User: A glutamine on a helix of the target, an excinuclease ABC C subunit domain protein from Bacteroidota, meets CDR1, CDR2 and the framework of this nanobody.

Target: MECFVYIIYSEKLDQFYKGQTQNIQKRIERHNAGSEKATKAGCPWRFIWSGQKDSRSEALLLENKLKNLSRKRLIQFMLKYSEGFATQNELLFIQKLS

Starting binder: QVQLVESGGGVVQAGGSLRLSCAASGSGFRIESMAWYRQAPGNVRRLVAAIEDADGSINYEDSVRGRFTISRDNAENTVSLQMNSLKPEDTAIYYCNVQYTDLRTRKRRQSWGQGTQVTVSS

Predicted structure:
């Protein structure tokens, strides 16, 4: 069973949101449809980074870790695990914030 | 497993040019992107230029745009970086990077070259 931890970014709010899902594309579409109270105010959200885990429990552990990181440490995390970036364009964007 | 071989670094005066080359070899993978990073003394490694395999799109760090040109030979799995109008701030170790999907595990992974020194004197 494939589980993903993901990070999206709102230019409107200048904020990151961290979550987990089994289907990244559908989850991000739902965020951008304005269906989620926690993320509605920040639409549109840009997909930045993801990591795949072998189990839901591992994905939840990583998600919780990412939610507890400061912005600076979250940026450092993504740059360290750069294979998780959606494309190199997102890496370049995050690199500018570091 | 992907192996990377870099070449082309050296010492050049400001305003000069260098061409870096990197060849990827091995089996059991699908290349997703090839890129060049650089690391100046006391700094973190930073992306310089990249080519995405799927659509051929190319991205540059702002400080090199217009001066550096990344290109790829898909038949040889070789990526090159033509560096023109070099400046002292371009001095760094340049690393080839490949992001790939491991066909056995289907997980996205990356590999790094050994690095090649580029030194630009004023």
């Amino acid at each position: 069973m494939e589980c993903f931890v993901y990070i999206i970014y709102s230019e409107k709010l200048d904020q990151f949101y961290k979550g987990q899902t089994q289907n990244i594309q559908k989850r991000i579409e739902r965020h951008n449809a304005g269906s989620e109270k926690a993320t509605k105010a920040g639409c549109p959200w840009r997909f930045i980074w993801s990591g795949q885990k072998d189990s839901r429990s591992e994905a939840l552990l990583l998600e919780n870790k990412l939610k507890n990181l400061s912005r600076k440490r979250l940026i450092q995390f993504m740059l360290k695990y750069s294979e998780g970036f959606a494309t190199q364009n997102e890496l370049l964007f995050i690199q500018k914030l570091s | 497993q992907v192996q990377l071989v870099e070449s082309g670094g050296g010492v050049v005066q400001a305003g000069g040019s260098l061409r870096l080359s990197c060849a990827a070899s091995g089996s059991g993978f699908r290349i997703e992107s090839m890129a060049w990073y650089r690391q100046a003394p006391g700094n973190v490694r930073r992306l310089v230029a990249a080519i995405e395999d799927a659509d051929g799109s190319i991205n540059y760090e702002d400080s090199v745009r217009g001066r550096f040109t990344i290109s790829r030979d898909n038949a040889e799995n070789t990526v090159s970086l033509q560096m023109n109008s070099l400046k002292p701030e371009d001095t760094a170790i340049y690393y080839c990077n490949v992001q790939y999907t491991d066909l056995r595990t289907r997980k996205r992974r990356q590999s790094w070259g050994q690095g090649t020194q580029v030194t630009v004197s004023s």

What surrounds that glutamine?

Advisor: It is Q88, numbering sequentially along each chain, and the binder's S33, L47, A50 and E52 gather around it. CDR3 reaches target S82 and E83, while the framework lies along the helix bearing target L91, L92, Q95 and K96. All structures and binding outcomes here are a model's plausible estimates, not measurements.

User: The binder edit S33N would impair recognition of the target. True?

Advisor: Not true; predicted recognition stays about steady. In CDR1, serine hydrogen-bonds to target Q88, whereas asparagine only grazes it. Binder E52 also loses its bond to the Q88 backbone, but binder N59 gains packing against Q88, perhaps compensating. The starting design remains the current lead.

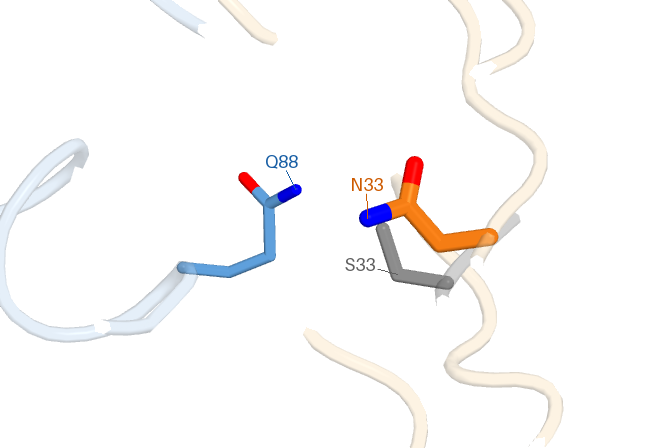
S33N beside target Q88, with the old side chain gray, the new one orange and the target blue. Here and below, any dashes link polar atoms that lie close in one sampled model; the description keeps to bonds found in a majority of the models.

User: Does R108T reduce the binder's hold on the target?

Advisor: Yes, the predicted hold is reduced. This CDR3 arginine only brushes target E83, F85 and A86, yet the threonine variant cannot be placed reliably. Such faint contacts do not explain the loss.

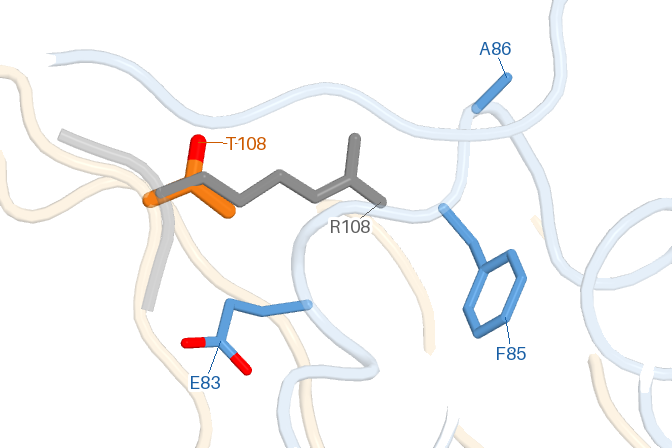
R108T laid onto the earlier design's pose, near target E83, F85 and A86.

User: Does R109K weaken binding?

Advisor: No, modelled binding looks unaffected. Neither side chain keeps a contact with the target from this CDR3 position, and the positive charge is preserved. The edit is not carried forward.

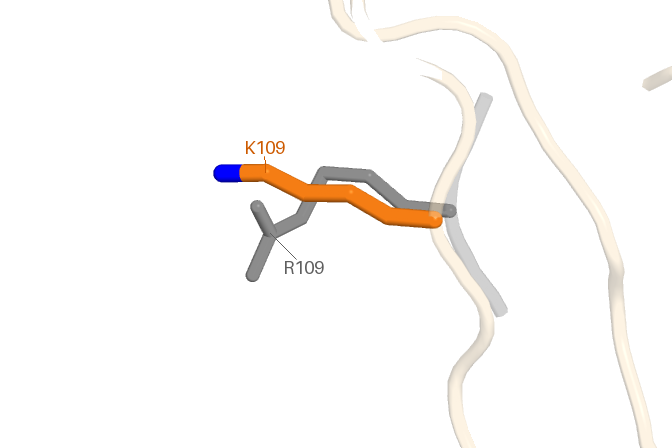
R109K, with no target residue close enough to draw.

User: Does N59D make a better or a worse binder?

Advisor: A worse binder, by prediction. In CDR2, N59 rests against target N89 and L92, and with aspartate the pose becomes uncertain. The two are similar in size, so the cost may come from putting a charge beside leucine.

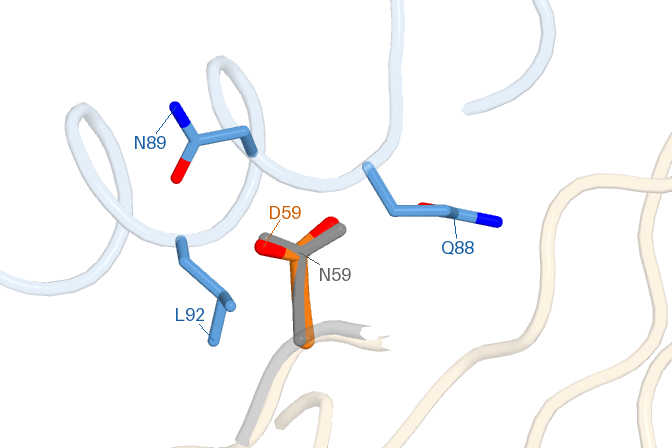
N59D with target Q88, N89 and L92.

User: Which direction does binding move with Q99N?

Advisor: Nowhere much; computed binding stays flat. The CDR3 glutamine hydrogen-bonds to the backbone of target S82 and leans on E83. Asparagine, one carbon shorter, merely skims target E83 and Q88, suggesting that the glutamine's contacts add little here. The current lead keeps Q99.

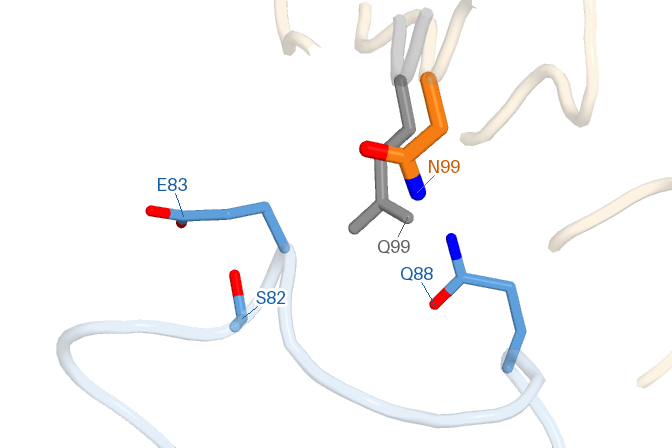
Q99N with target S82, E83 and Q88.

User: Q110T would impair recognition. True?

Advisor: True, recognition is expected to suffer. Q110 in CDR3 hydrogen-bonds to target S82 and E83 and lies against the latter. The variant has no dependable pose, possibly because short, branched threonine cannot reach those partners.

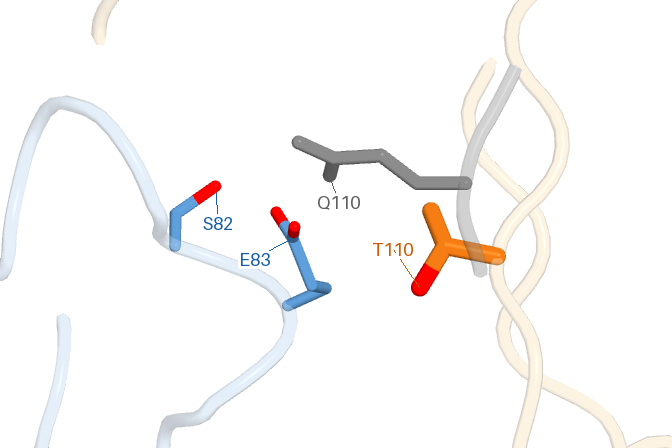
Q110T with target S82 and E83.

User: Does R108Q loosen the binder's hold?

Advisor: Yes, the predicted hold drops sharply. Arginine's light touch on target E83, F85 and A86 gives way to an uncertain pose. Both glutamine and threonine remove a positive charge near the acidic E83, which may matter, but the contacts alone do not account for it.

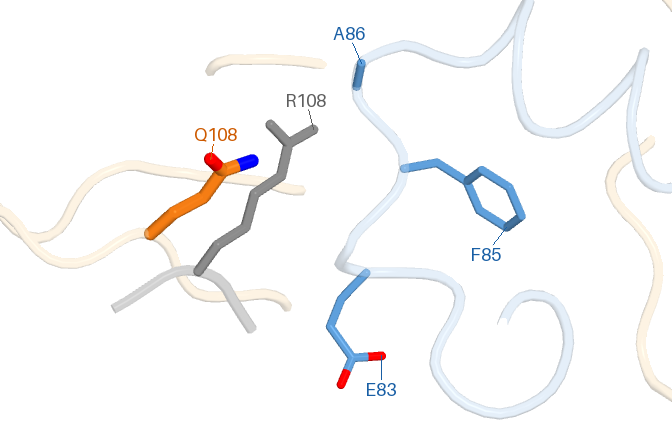
R108Q with target E83, F85 and A86.

User: Does Q99R weaken binding?

Advisor: No, it is predicted to strengthen it. Where glutamine bonds to the backbone of target S82, arginine bonds to the backbone of E83 and F85 and lies against Q88. Its long reach and several hydrogen-bond donors probably suit these backbone carbonyls.

Binder Y37 also gains a bond to target Q88 and packing with L91. Less favorably, binder K107 loses its salt bridge to target D54, and binder R65 nears the like-charged target K96. This variant becomes the current lead.

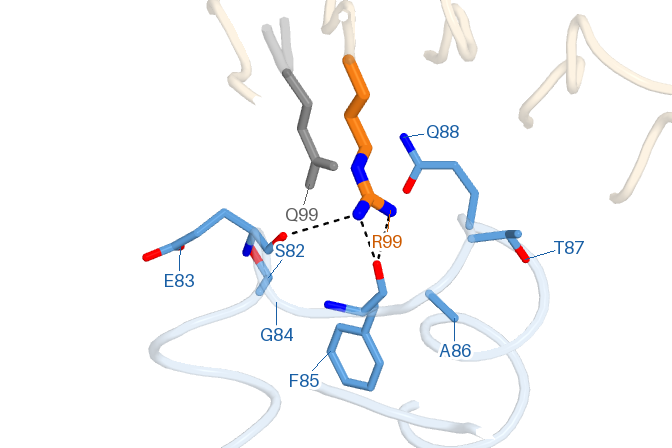
Q99R along the target stretch from S82 to Q88.

User: With R99 in place, does R109K make a better or a worse binder?

Advisor: Neither; the prediction stays comparable. Again, neither arginine nor lysine makes lasting contact with the target, so the current lead is unchanged.

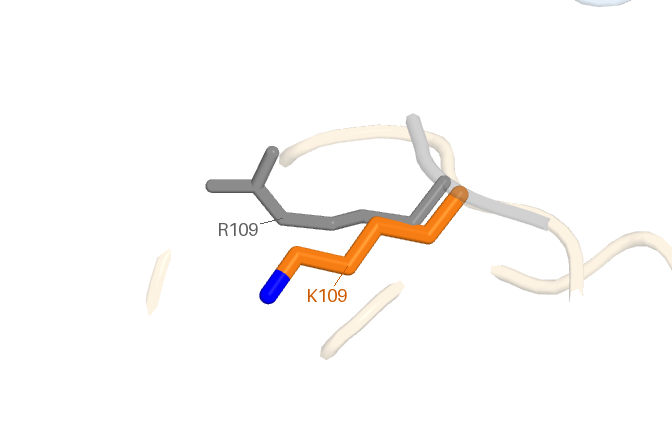
R109K, with no target residue near enough to appear.

User: Which way does binding move with R99I?

Advisor: Downward, as modelled. Isoleucine cannot replace arginine's bonds to the backbone of target E83 and F85, and only grazes E83. Binder Y37 and N97 lose their bonds to target Q88, and Y37 leaves target L91. New bonds from binder R108 and Q110 to target E83 apparently fail to make up the difference.

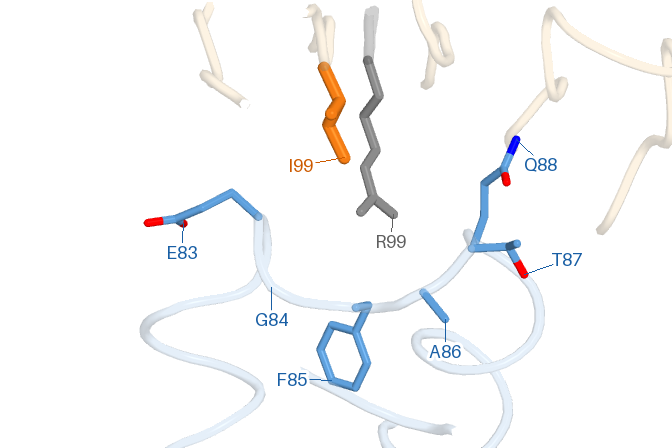
R99I along target E83 to Q88.

User: R99S would impair recognition. True?

Advisor: True, predicted recognition is badly impaired. Serine keeps no stable target contact, probably being too short to span the gap that arginine crosses. Binder Y37 and N97 lose their bonds to target Q88, and binder N59 loses one to target N89, although the salt bridge from binder K107 to target D54 returns.

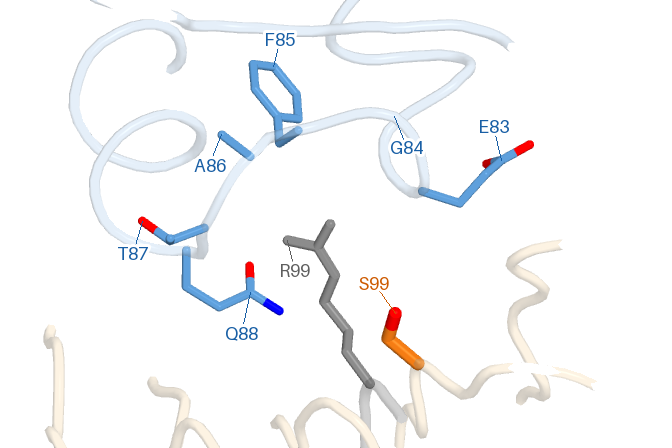
R99S along target E83 to Q88.

User: Does N97T reduce how well the binder holds on?

Advisor: Yes, the computed hold is greatly reduced. In the current lead, N97 at the base of CDR3 hydrogen-bonds to target Q88. With threonine no reliable pose emerges, perhaps because its hydroxyl cannot stand in for the longer amide.

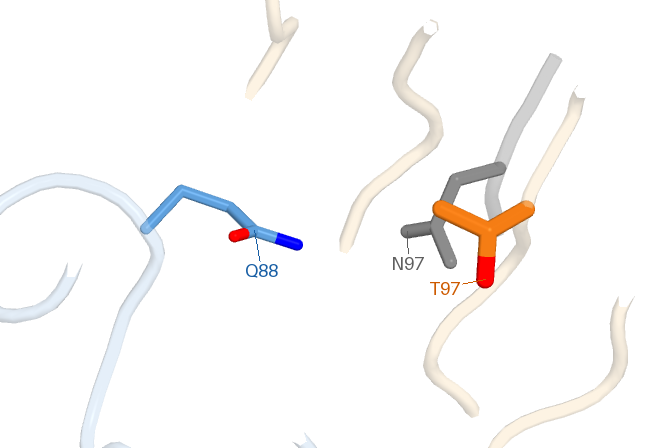
N97T beside target Q88.

User: Does S33Y weaken binding?

Advisor: No, modelled binding strengthens. Tyrosine keeps a hydrogen bond to target Q88, as serine has, and adds packing against it. Asparagine at this position only grazes Q88, so a hydroxyl carried on a broad ring may be what helps.

The surroundings shift too. Binder Y37 switches its bond from target Q88 to S82, and framework V44 settles against target Q76 and L79. Binder L47 and E52 give up packing with target Q88 and T87, respectively. S33Y joins Q99R in the current lead.

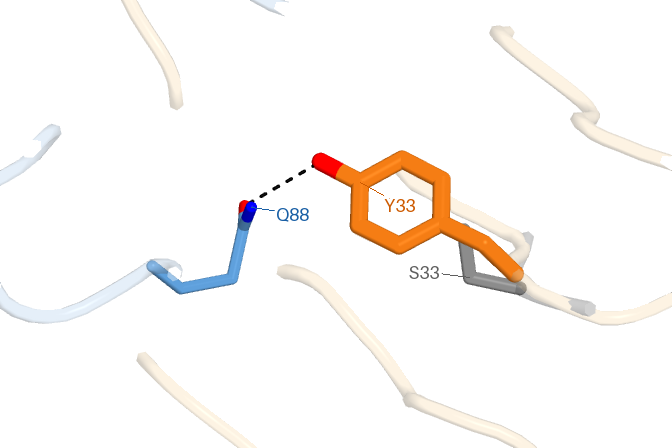
S33Y beside target Q88, with the old binder laid onto the new pose.

User: Alongside Y33, does R99I make a better or a worse binder?

Advisor: A far worse binder, by prediction. R99 now hydrogen-bonds to target S82 and rests on E83, while the isoleucine variant cannot be positioned with confidence. The target's polar groups here seem poorly served by a shorter, purely hydrocarbon side chain.

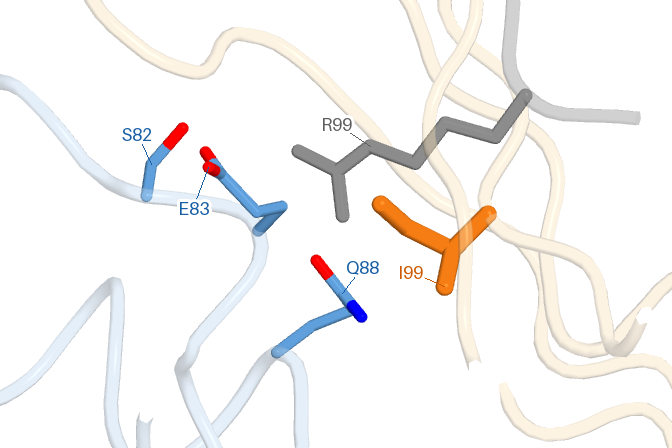
R99I with target S82, E83 and Q88.

User: Which direction does binding move with N59F?

Advisor: Upward, in the prediction. In the current lead, N59 packs only against target Q88, whereas phenylalanine covers both Q88 and L92. A nonpolar ring plausibly suits that leucine, which also fits the poor showing of charged aspartate here. N59F is carried into the current lead.

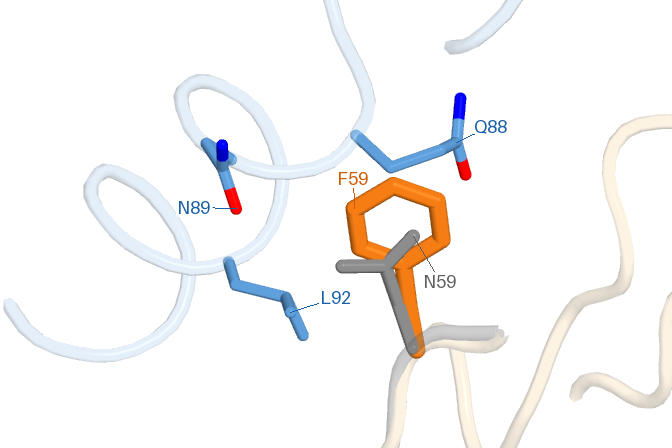
N59F with target Q88, N89 and L92.

User: E52N would impair recognition. True?

Advisor: True, and the expected loss is large. E52 in CDR2 lies against target Q88, but asparagine has no lasting contact, and binder Y37 loses its packing with target L91. The edit removes both length and charge, so either could be responsible.

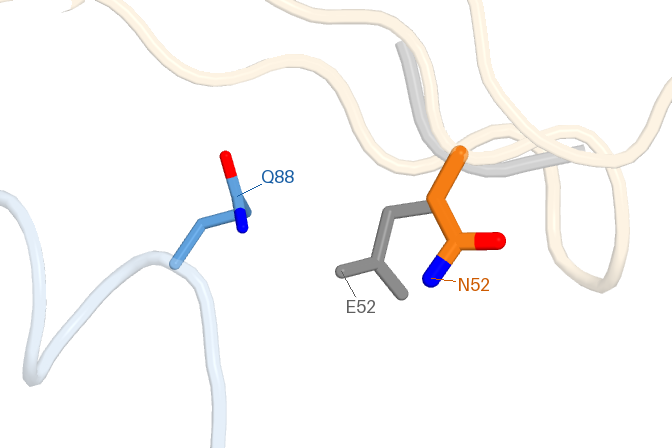
E52N beside target Q88.

User: Does R99Q, restoring the original residue, weaken binding?

Advisor: Yes, predicted binding falls steeply. Arginine's bond to target S82 and packing with E83 disappear, glutamine finds no stable partner, and binder V44 parts from target Q76. Glutamine reaches S82 in the starting design, but the shifted interface seems to need arginine's length or charge.

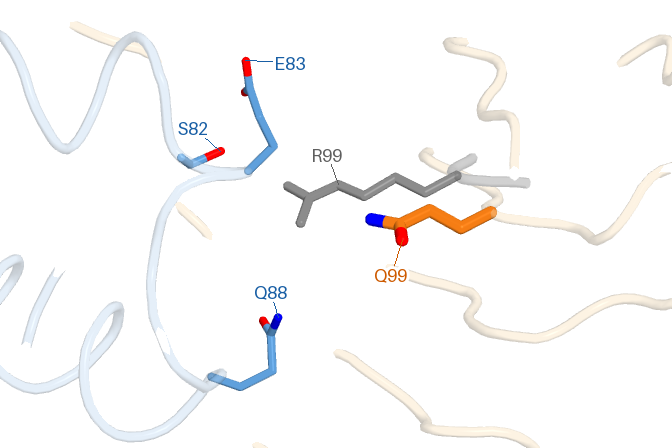
R99Q with target S82, E83 and Q88.

User: Which design is best overall?

Advisor: The one carrying S33Y+N59F+Q99R. It is predicted to bind far better than the start, and its interface is modelled with confidence.

Its sequence: QVQLVESGGGVVQAGGSLRLSCAASGSGFRIEYMAWYRQAPGNVRRLVAAIEDADGSIFYEDSVRGRFTISRDNAENTVSLQMNSLKPEDTAIYYCNVRYTDLRTRKRRQSWGQGTQVTVSS

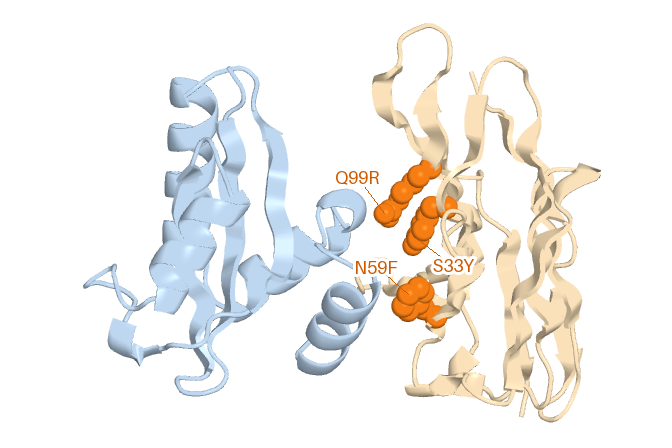
The whole final complex, target pale blue and binder pale orange, with the side chains from S33Y+N59F+Q99R as orange spheres.

User: What does this target want from a binder?

Advisor: The predictions favor enclosing target Q88. On the binder, that means a hydrogen-bonding aromatic ring at position 33, glutamate at 52, and a nonpolar ring at 59 that also covers target L92. Beside target S82 and E83, they favor long hydrogen-bond donors in CDR3, with arginine at 99 and glutamine at 110.

The framework supplies the rest of the modelled interface, though no edit tests it. Binder Y37 bonds to target S82 and touches L91, binder V44 meets target Q76 and L79, and binder L47 covers target L91 and L92. Binder R46 bonds to target Q95 and S98, and binder D62 forms a salt bridge with target K96.

The predictions argue against shortening the binder's R99, Q110 or E52, placing a negative charge at 59, or exchanging N97 for threonine. They also favor keeping R108, since even this lightly touching residue is costly to replace.